Student: What is the starting design, and how does it sit? The target is a protein kinase domain-containing protein from Emiliania huxleyi, possibly just one domain of it: LTGMTGSLRYMAPEVALSQPYNHKAEVFSFTSLLYHMLSRRKPFEFMTPSVFLREACRGGNRPPLGKAWPAQLRGLVAAGWSAELAERPEFEAVVRALEAMPRE

The binder is a 78-residue minibinder: MDIFEAMEELAESAKDEGEVIYVFRLFAKMRRILERKAKKDEADKKEIKEALRRLYRILMRMVERYVDESEEEERKRQ

Predicted structure:
């Protein structure tokens, strides 16, 4: 997920806190990008770095999810932003959900 | 045409949510290809990481542009 380095708001909590991480960190970051697109707001946009680390990373706080979003994407954001690595979907499940979405 | 180039071209021209989501689908396909290459040791791990960074840069730039354009349209509705 280093392709998103320099953008603290997209880091998984464990990466931002310099803790051990695995492939599930990418799922979190991708979810944050989905949030940015769907909400038209940067994830955690009004948080300073210290507030982000305290509230989002340690505290688990997340922005509300839009009710009008495509249901598949809303579900992906909800699951992908889990603080627990095991609760985040595998990236393959994220890919399948995106591929299964109806075309315009 | 190179699939990276195709994704980049579509990302630069995507103008509504549906087109943006379509580019996310292309990202997903390319990510799966890179993961398979990493599992088979077909490419150096550093090369796989750089390719993934390129994909994310394309995606992030598209989202930022898409969001910025939406904000400009909102301002013009004064």
């Amino acid at each position: 997920l280093t392709g998103m380095t320099g953008s603290l708001r997209y880091m998984a909590p464990e990466v931002a806190l310099s803790q051990p991480y695995n492939h599930k960190a990418e799922v979190f970051s991708f979810t944050s990008l989905l949030y940015h697109m769907l909400s038209r707001r940067k994830p955690f946009e009004f948080m300073t770095p210290s507030v982000f680390l305290r509230e989002a990373c340690r505290g688990g706080n997340r922005p509300p999810l839009g009710k009008a979003w495509p249901a598949q994407l809303r579900g992906l954001v909800a699951a992908g932003w889990s603080a627990e690595l095991a609760e985040r979907p595998e990236f393959e499940a994220v890919v399948r959900a995106l591929e299964a979405m109806p075309r315009e | 045409m190179d699939i990276f180039e195709a994704m980049e071209e579509l990302a630069e021209s995507a103008k509504d949510e549906g087109e943006v989501i379509y580019v996310f689908r292309l990202f997903a396909k390319m990510r799966r290809i890179l993961e398979r290459k990493a599992k088979k040791d077909e490419a150096d791990k550093k090369e796989i990481k750089e390719a993934l960074r390129r994909l994310y840069r394309i995606l992030m730039r598209m989202v930022e542009r898409y969001v910025d354009e939406s904000e400009e349209e909102e301002r013009k509705r004064q």

Tutor: All structures and outcomes here are computed, with no experimental backing. The binder's helix 2 lays F24 against target F30, L33, L34 and M37, with I21 on target L73 and M101. From helix 3, Y56 hydrogen-bonds to target E26, while L59, M60 and V63 cover target L33.

Student: In the first trial, which way does R25->A + R31->V shift affinity?

Tutor: Upward, by prediction, so this becomes the current lead. On helix 2, A25 still touches target L98 but gives up arginine's backbone hydrogen bonds and its closeness to the like-charged target R103. V31 keeps target F91 and loses the salt bridge to target E26. Binder A28 moves from target V95 onto F30 and F91. Less repulsion and closer nonpolar packing may help, but neither mutation is tested alone.

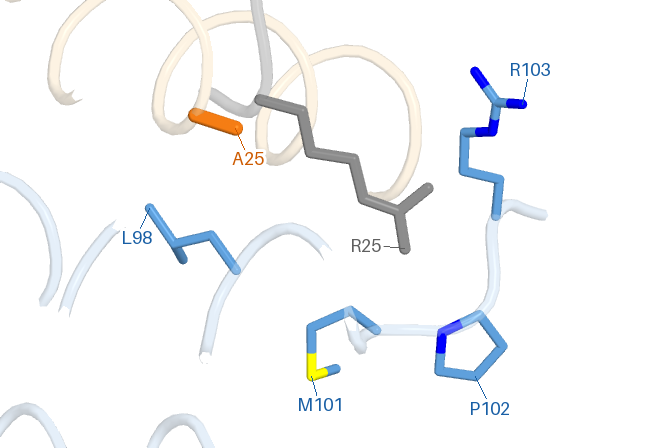
R25->A near target L98, M101 and R103, with the old side chain gray, the new one orange and target residues blue. The close-ups each come from a single predicted structure, whose polar contacts are dashed; only those that persist from model to model count as bonds in the text.

Student: Would E17->L + I21->S + F24->I + E64->I strengthen the grip?

Tutor: No, the predicted grip is far weaker, and no reliable pose emerges. Binder E17 and E64 only graze the target, whereas I21 and F24 cover a broad hydrophobic patch. Shrinking both plausibly leaves it underfilled.

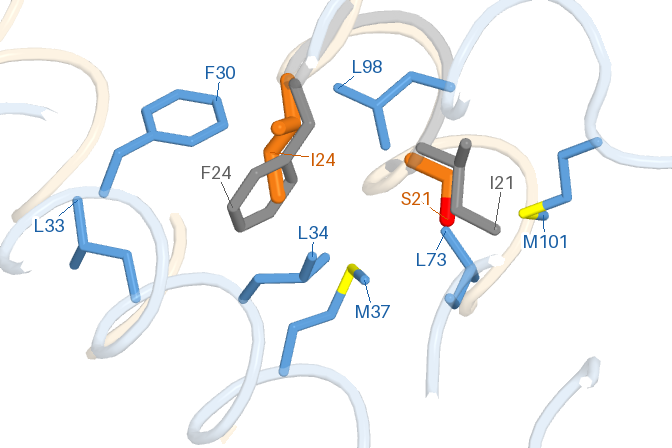
F24->I and I21->S with target F30, L33, L34, M37, L73 and M101.

Student: How does I21->F + F27->I + K29->A + R32->W change binding?

Tutor: It erodes predicted binding severely, leaving the placement uncertain. All four sit on helix 2. In the lead, I21 meets target L73 and M101, F27 meets F30, R32 meets E92, and K29 forms a salt bridge with E99. Alanine cannot keep that bridge, but no single cause can be identified.

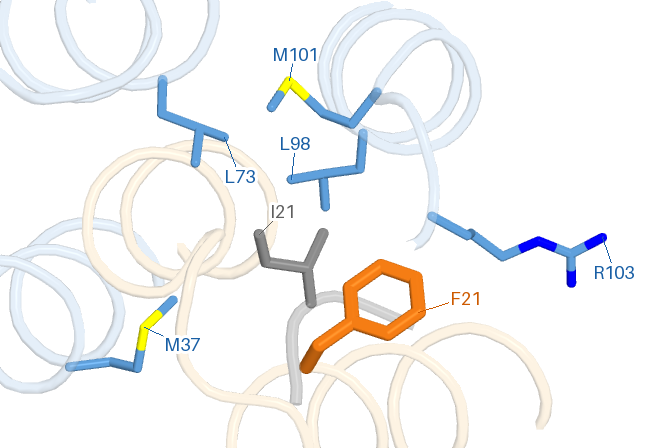
I21->F, laid onto the earlier design's pose, near target M37, L73, L98 and M101.

Student: Where does E17->Q + E35->Y + Y56->R + R57->Y land relative to the current lead?

Tutor: On par in the predictions, so the lead stays. Binder R56 trades tyrosine's broad packing and hydrogen bonds for a salt bridge with target E26, which may compensate. Q17 touches target M37, Y35 adds target E26 to its H23 contact, and position 57 stays out of contact.

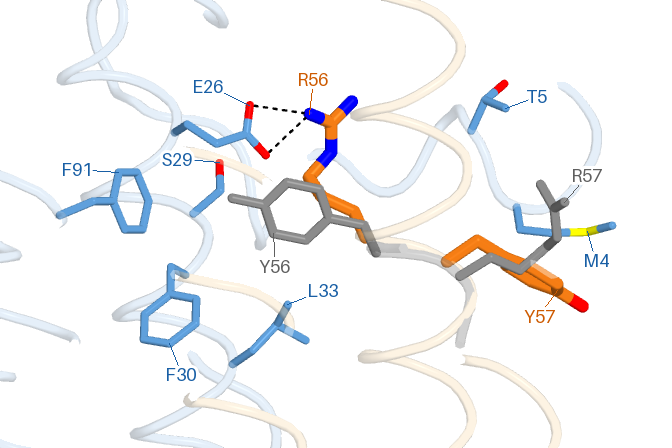
Y56->R and R57->Y with target M4, E26, S29 and L33.

Student: What does E17->Q + V20->L + F27->M + V63->A do to the interaction?

Tutor: It loosens the modelled interaction greatly. Binder Q17 and L20 both touch target M37, but A63 loses that residue, and M27 only brushes target F30, where phenylalanine rested. Thinner hydrophobic packing is a possible cause, as is crowding by the larger L20.

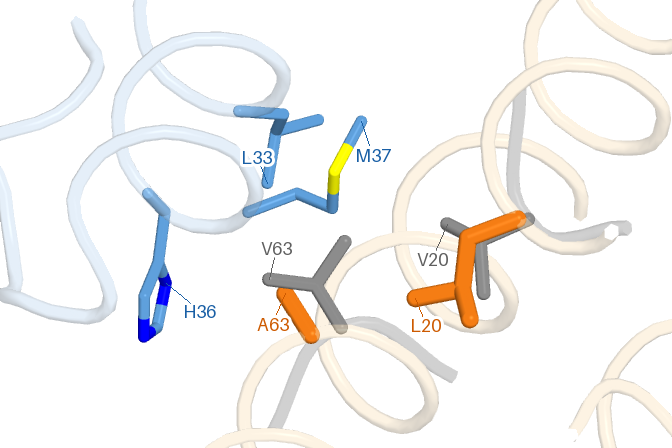
V63->A and V20->L with target L33, H36 and M37.

Student: Which way does affinity move with E35->P + E50->L + R53->H + Y66->A?

Tutor: Sharply downward, the predictions say. The binder loses position 35's contact with target H23, 53's with G3 and M4, and 66's with M37. Position 50 has none either way. Proline also lacks the backbone NH a helix needs, so it may distort helix 2.

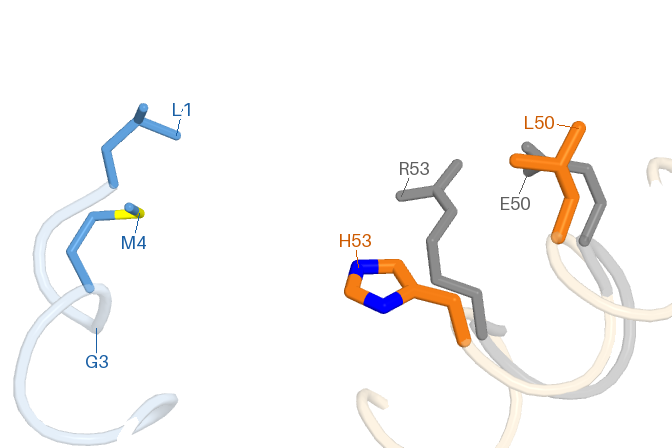
R53->H and E50->L near target L1, G3 and M4.

Student: Would I21->Y + V31->I + L52->W + R57->T give a firmer hold?

Tutor: No, predicted binding stays roughly where it was. Binder Y21 keeps target L73 and M101 and adds M37, so an aromatic can fit here. I31 adds target F30, W52 reaches E26 and S29, and T57 makes no contact. These gains may be offset as binder F27 leaves F30 and Y56 loses its hydrogen bonds to E26.

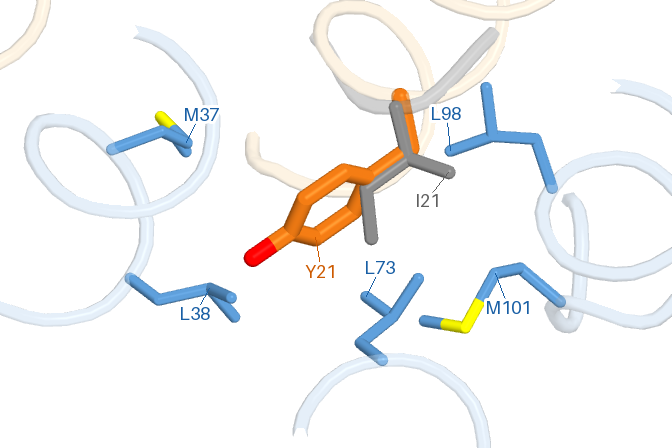
I21->Y with target M37, L73 and M101.

Student: How does Y56->W + E74->R affect binding?

Tutor: It leaves computed binding about as is. The larger W56 adds target G3 and F30 and still hydrogen-bonds to E26. At the far end of helix 3, R74 gives up glutamate's salt bridge with target R40. The changes may cancel, or both may matter little.

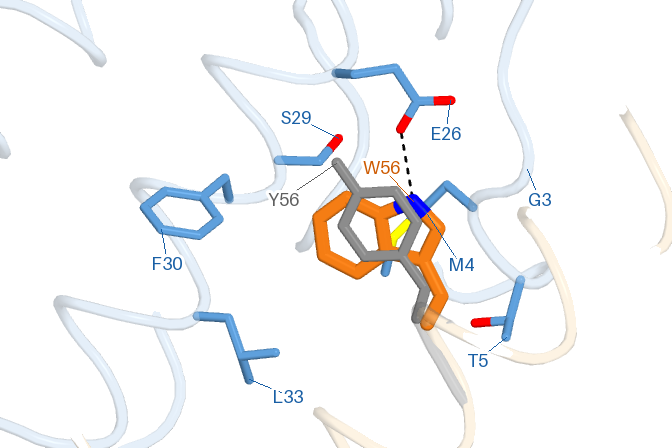
Y56->W with target G3, M4, E26, S29, F30 and L33.

Student: Where does A25->K + L52->V + R54->H + E74->Q land?

Tutor: Level with the current lead, by prediction. Binder K25 touches target L98 and E99, so a long, positive side chain is tolerable here. V52 only skims the target, position 54 remains out of contact, and Q74 drops the bridge to target R40, which appears dispensable.

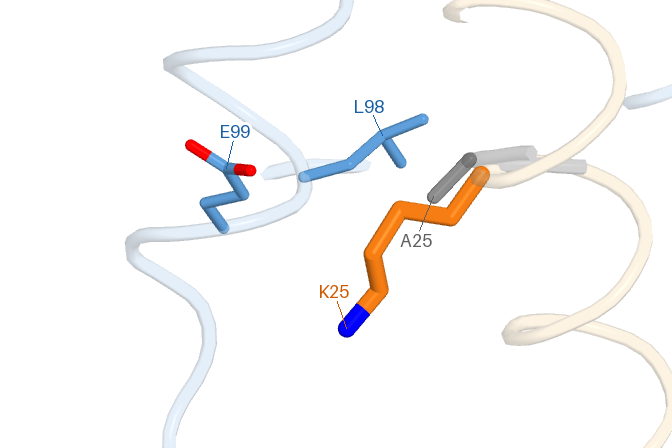
A25->K beside target L98 and E99.

Student: What does R53->I + R57->F + M60->Q + S70->A do to the interaction?

Tutor: Nothing notable; the predicted interaction holds. Along helix 3, I53 keeps target G3 but loses M4, and Q60 keeps L33 but loses Y10. A70 touches target R40 as serine did, and F57 finds no partner. The lost contacts seem secondary.

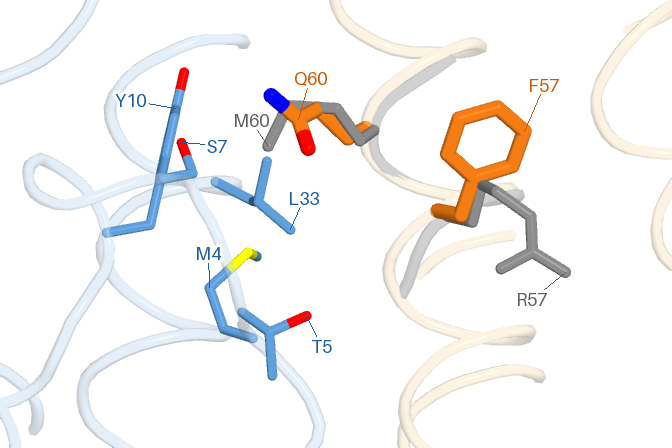
M60->Q and R57->F near target M4, Y10 and L33.

Student: In which direction does R53->Y + Y56->Q shift affinity?

Tutor: Neither; affinity is likely unchanged in the model. Binder Y53 leaves target G3 and M4 and merely grazes T5 and G6. Q56 touches only T5, giving up tyrosine's packing and hydrogen bonds. The contacts don't explain why so much loss costs so little.

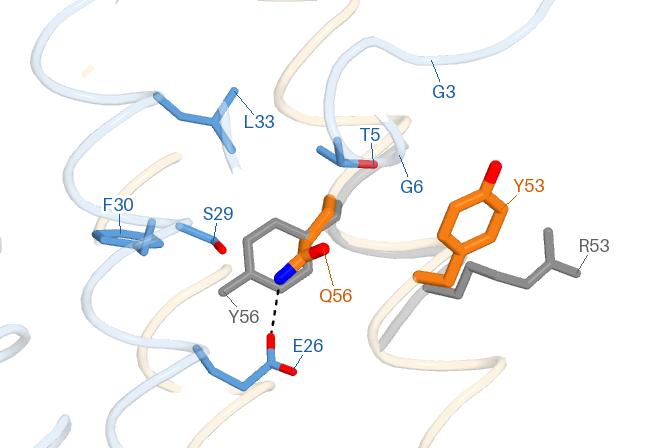
Y56->Q and R53->Y near target T5, G6, E26 and L33.

Student: Would A25->E + A28->L strengthen the grip?

Tutor: No, the computed grip weakens greatly. Binder E25 gains a salt bridge with target R103 but sits near the like-charged E99. L28 adds target V94 and V95 to F30 and F91, yet binder I21 loses L73 and M101. Leucine may wedge helix 2 out of place, though repulsion could also contribute.

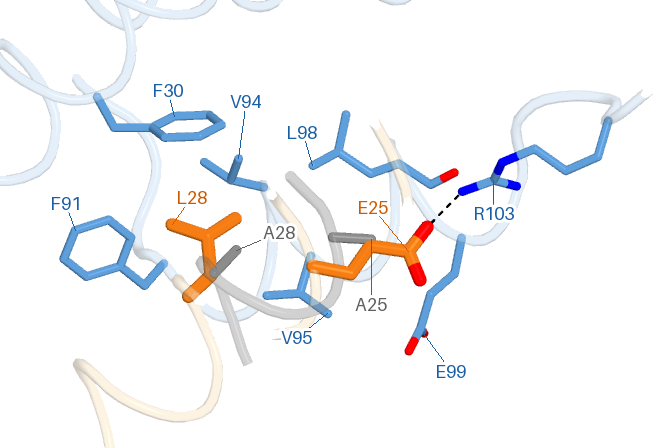
A28->L and A25->E with target F30, F91, V94, V95, E99 and R103.

Student: How does I21->G + A28->S + K29->R + L55->N change binding?

Tutor: Predicted binding falls steeply, with no trustworthy pose. Glycine removes the side chain that met target L73 and M101, and serine puts a hydroxyl where alanine met F30 and F91. Either could hurt. R29 retains the charge that paired with target E99, while binder L55 had no lasting contact, so replacing it might affect the fold instead.

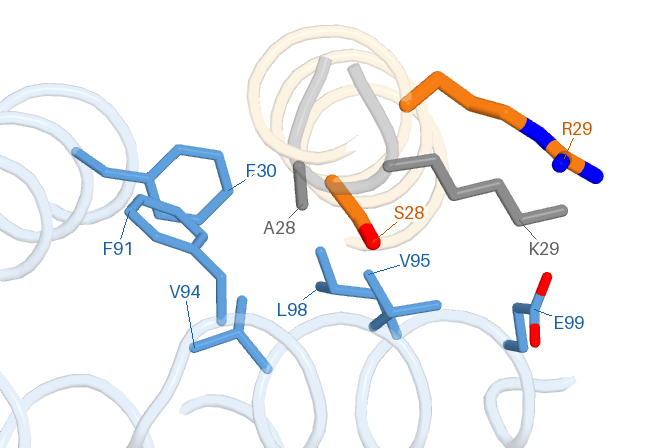
A28->S and K29->R, laid onto the earlier design's pose, near target F30, F91, V95 and E99.

Student: Where does E35->R + Y56->R stand against the current lead?

Tutor: About even, as modelled. Binder R35 touches target H23 just as glutamate did, so its charge seems unimportant. R56 again exchanges the ring's contacts for a salt bridge with target E26, without a net gain.

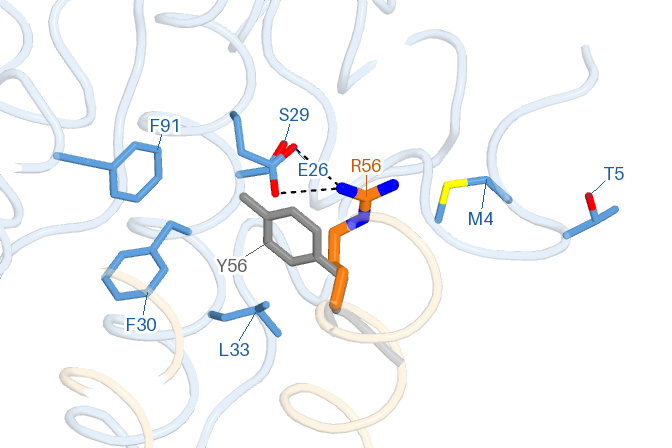
Y56->R with target M4, E26, S29 and L33.

Student: What does F27->E + R32->Q + R57->K + M60->F do to the interaction?

Tutor: The interaction is predicted to hold. Binder Q32 keeps target E92, F60 keeps Y10 and L33, and K57 stays clear. E27 nearly loses target F30, so losing that contact probably doesn't by itself explain the earlier setbacks involving position 27.

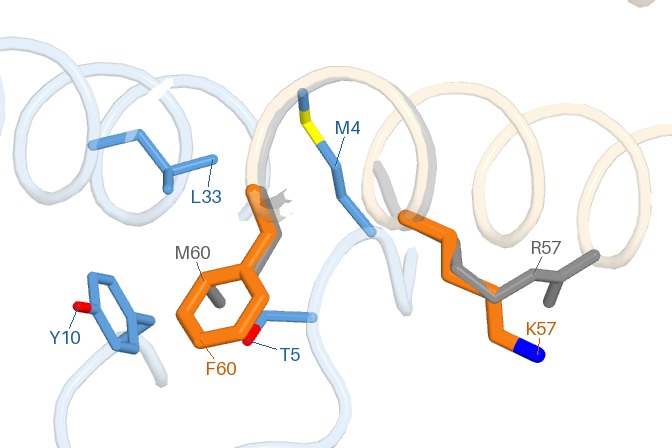
M60->F and R57->K near target Y10 and L33.

Student: Which way does L52->I + L55->M move affinity?

Tutor: Neither way appreciably, by prediction. Both are conservative swaps on helix 3. I52 brushes target E26 much as leucine did, and position 55 still has no stable contact. Outlying salt bridges to target E92 and R40 disappear at little apparent cost.

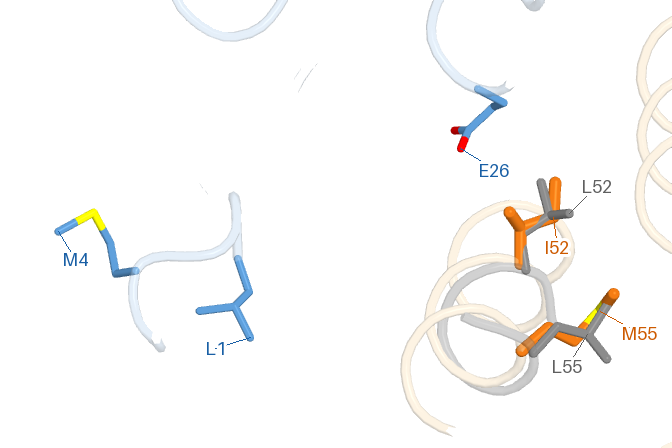
L52->I and L55->M near target L1, M4 and E26.

Student: Would G18->N + V31->M + L52->K + Y56->F strengthen the grip?

Tutor: Yes, it strengthens predicted binding and becomes the current lead. Binder K52 turns a glancing contact into packing on target M4 and E26, plus a salt bridge with E26. F56 gives up tyrosine's hydrogen bonds but keeps its packing and adds target T5. M31 reaches E26 as well as F91, and N18 just grazes target E104. Pairing E26 with lysine while keeping a ring alongside may be the advantage, though no mutation is isolated.

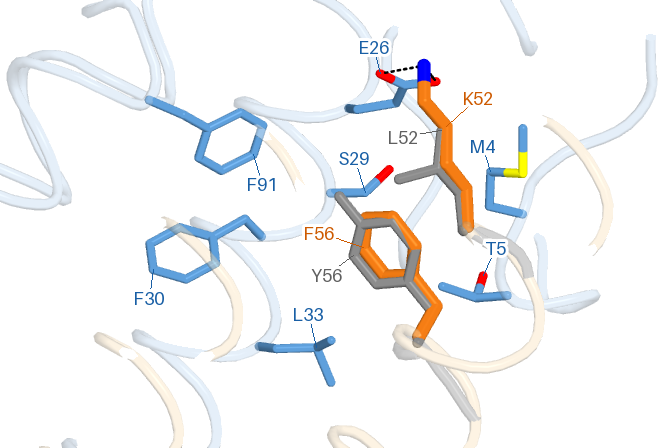
Y56->F and L52->K with target M4, T5, E26, S29 and L33.

Student: Which design is best overall?

Tutor: That one. It carries G18->N + R25->A + R31->M + L52->K + Y56->F relative to the start and is predicted to bind far better, with a confidently modelled interface: MDIFEAMEELAESAKDENEVIYVFALFAKMMRILERKAKKDEADKKEIKEAKRRLFRILMRMVERYVDESEEEERKRQ

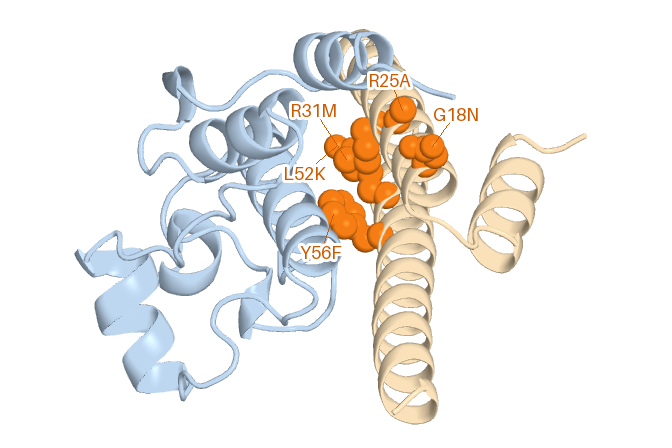
The final complex, with the target pale blue, the binder pale orange and side chains that differ from the start as orange spheres.

Student: So what does this target want from a binder?

Tutor: The predictions favor a hydrophobic center: binder F24 on target F30, L33, L34 and M37, a sizeable residue at 21 on L73 and M101, and alanine at 28 against F91. Binder V20, L59, V63 and Y66 complete the cover over target L33 and M37.

Around that center, they favor alanine at 25, though lysine is tolerated, a nonpolar residue at 31, and K29 paired with target E99. Near target E26, the best combination is K52 with F56, although 56 accepts varied side chains. Positions 53, 57, 60 and 74 are also permissive.

They disfavor designs that shrink 21, 24 or 63, replace A28, put glutamate at 25 or put proline in helix 2. Each warning comes from mutations made together, so it marks a suspect rather than a proven cause.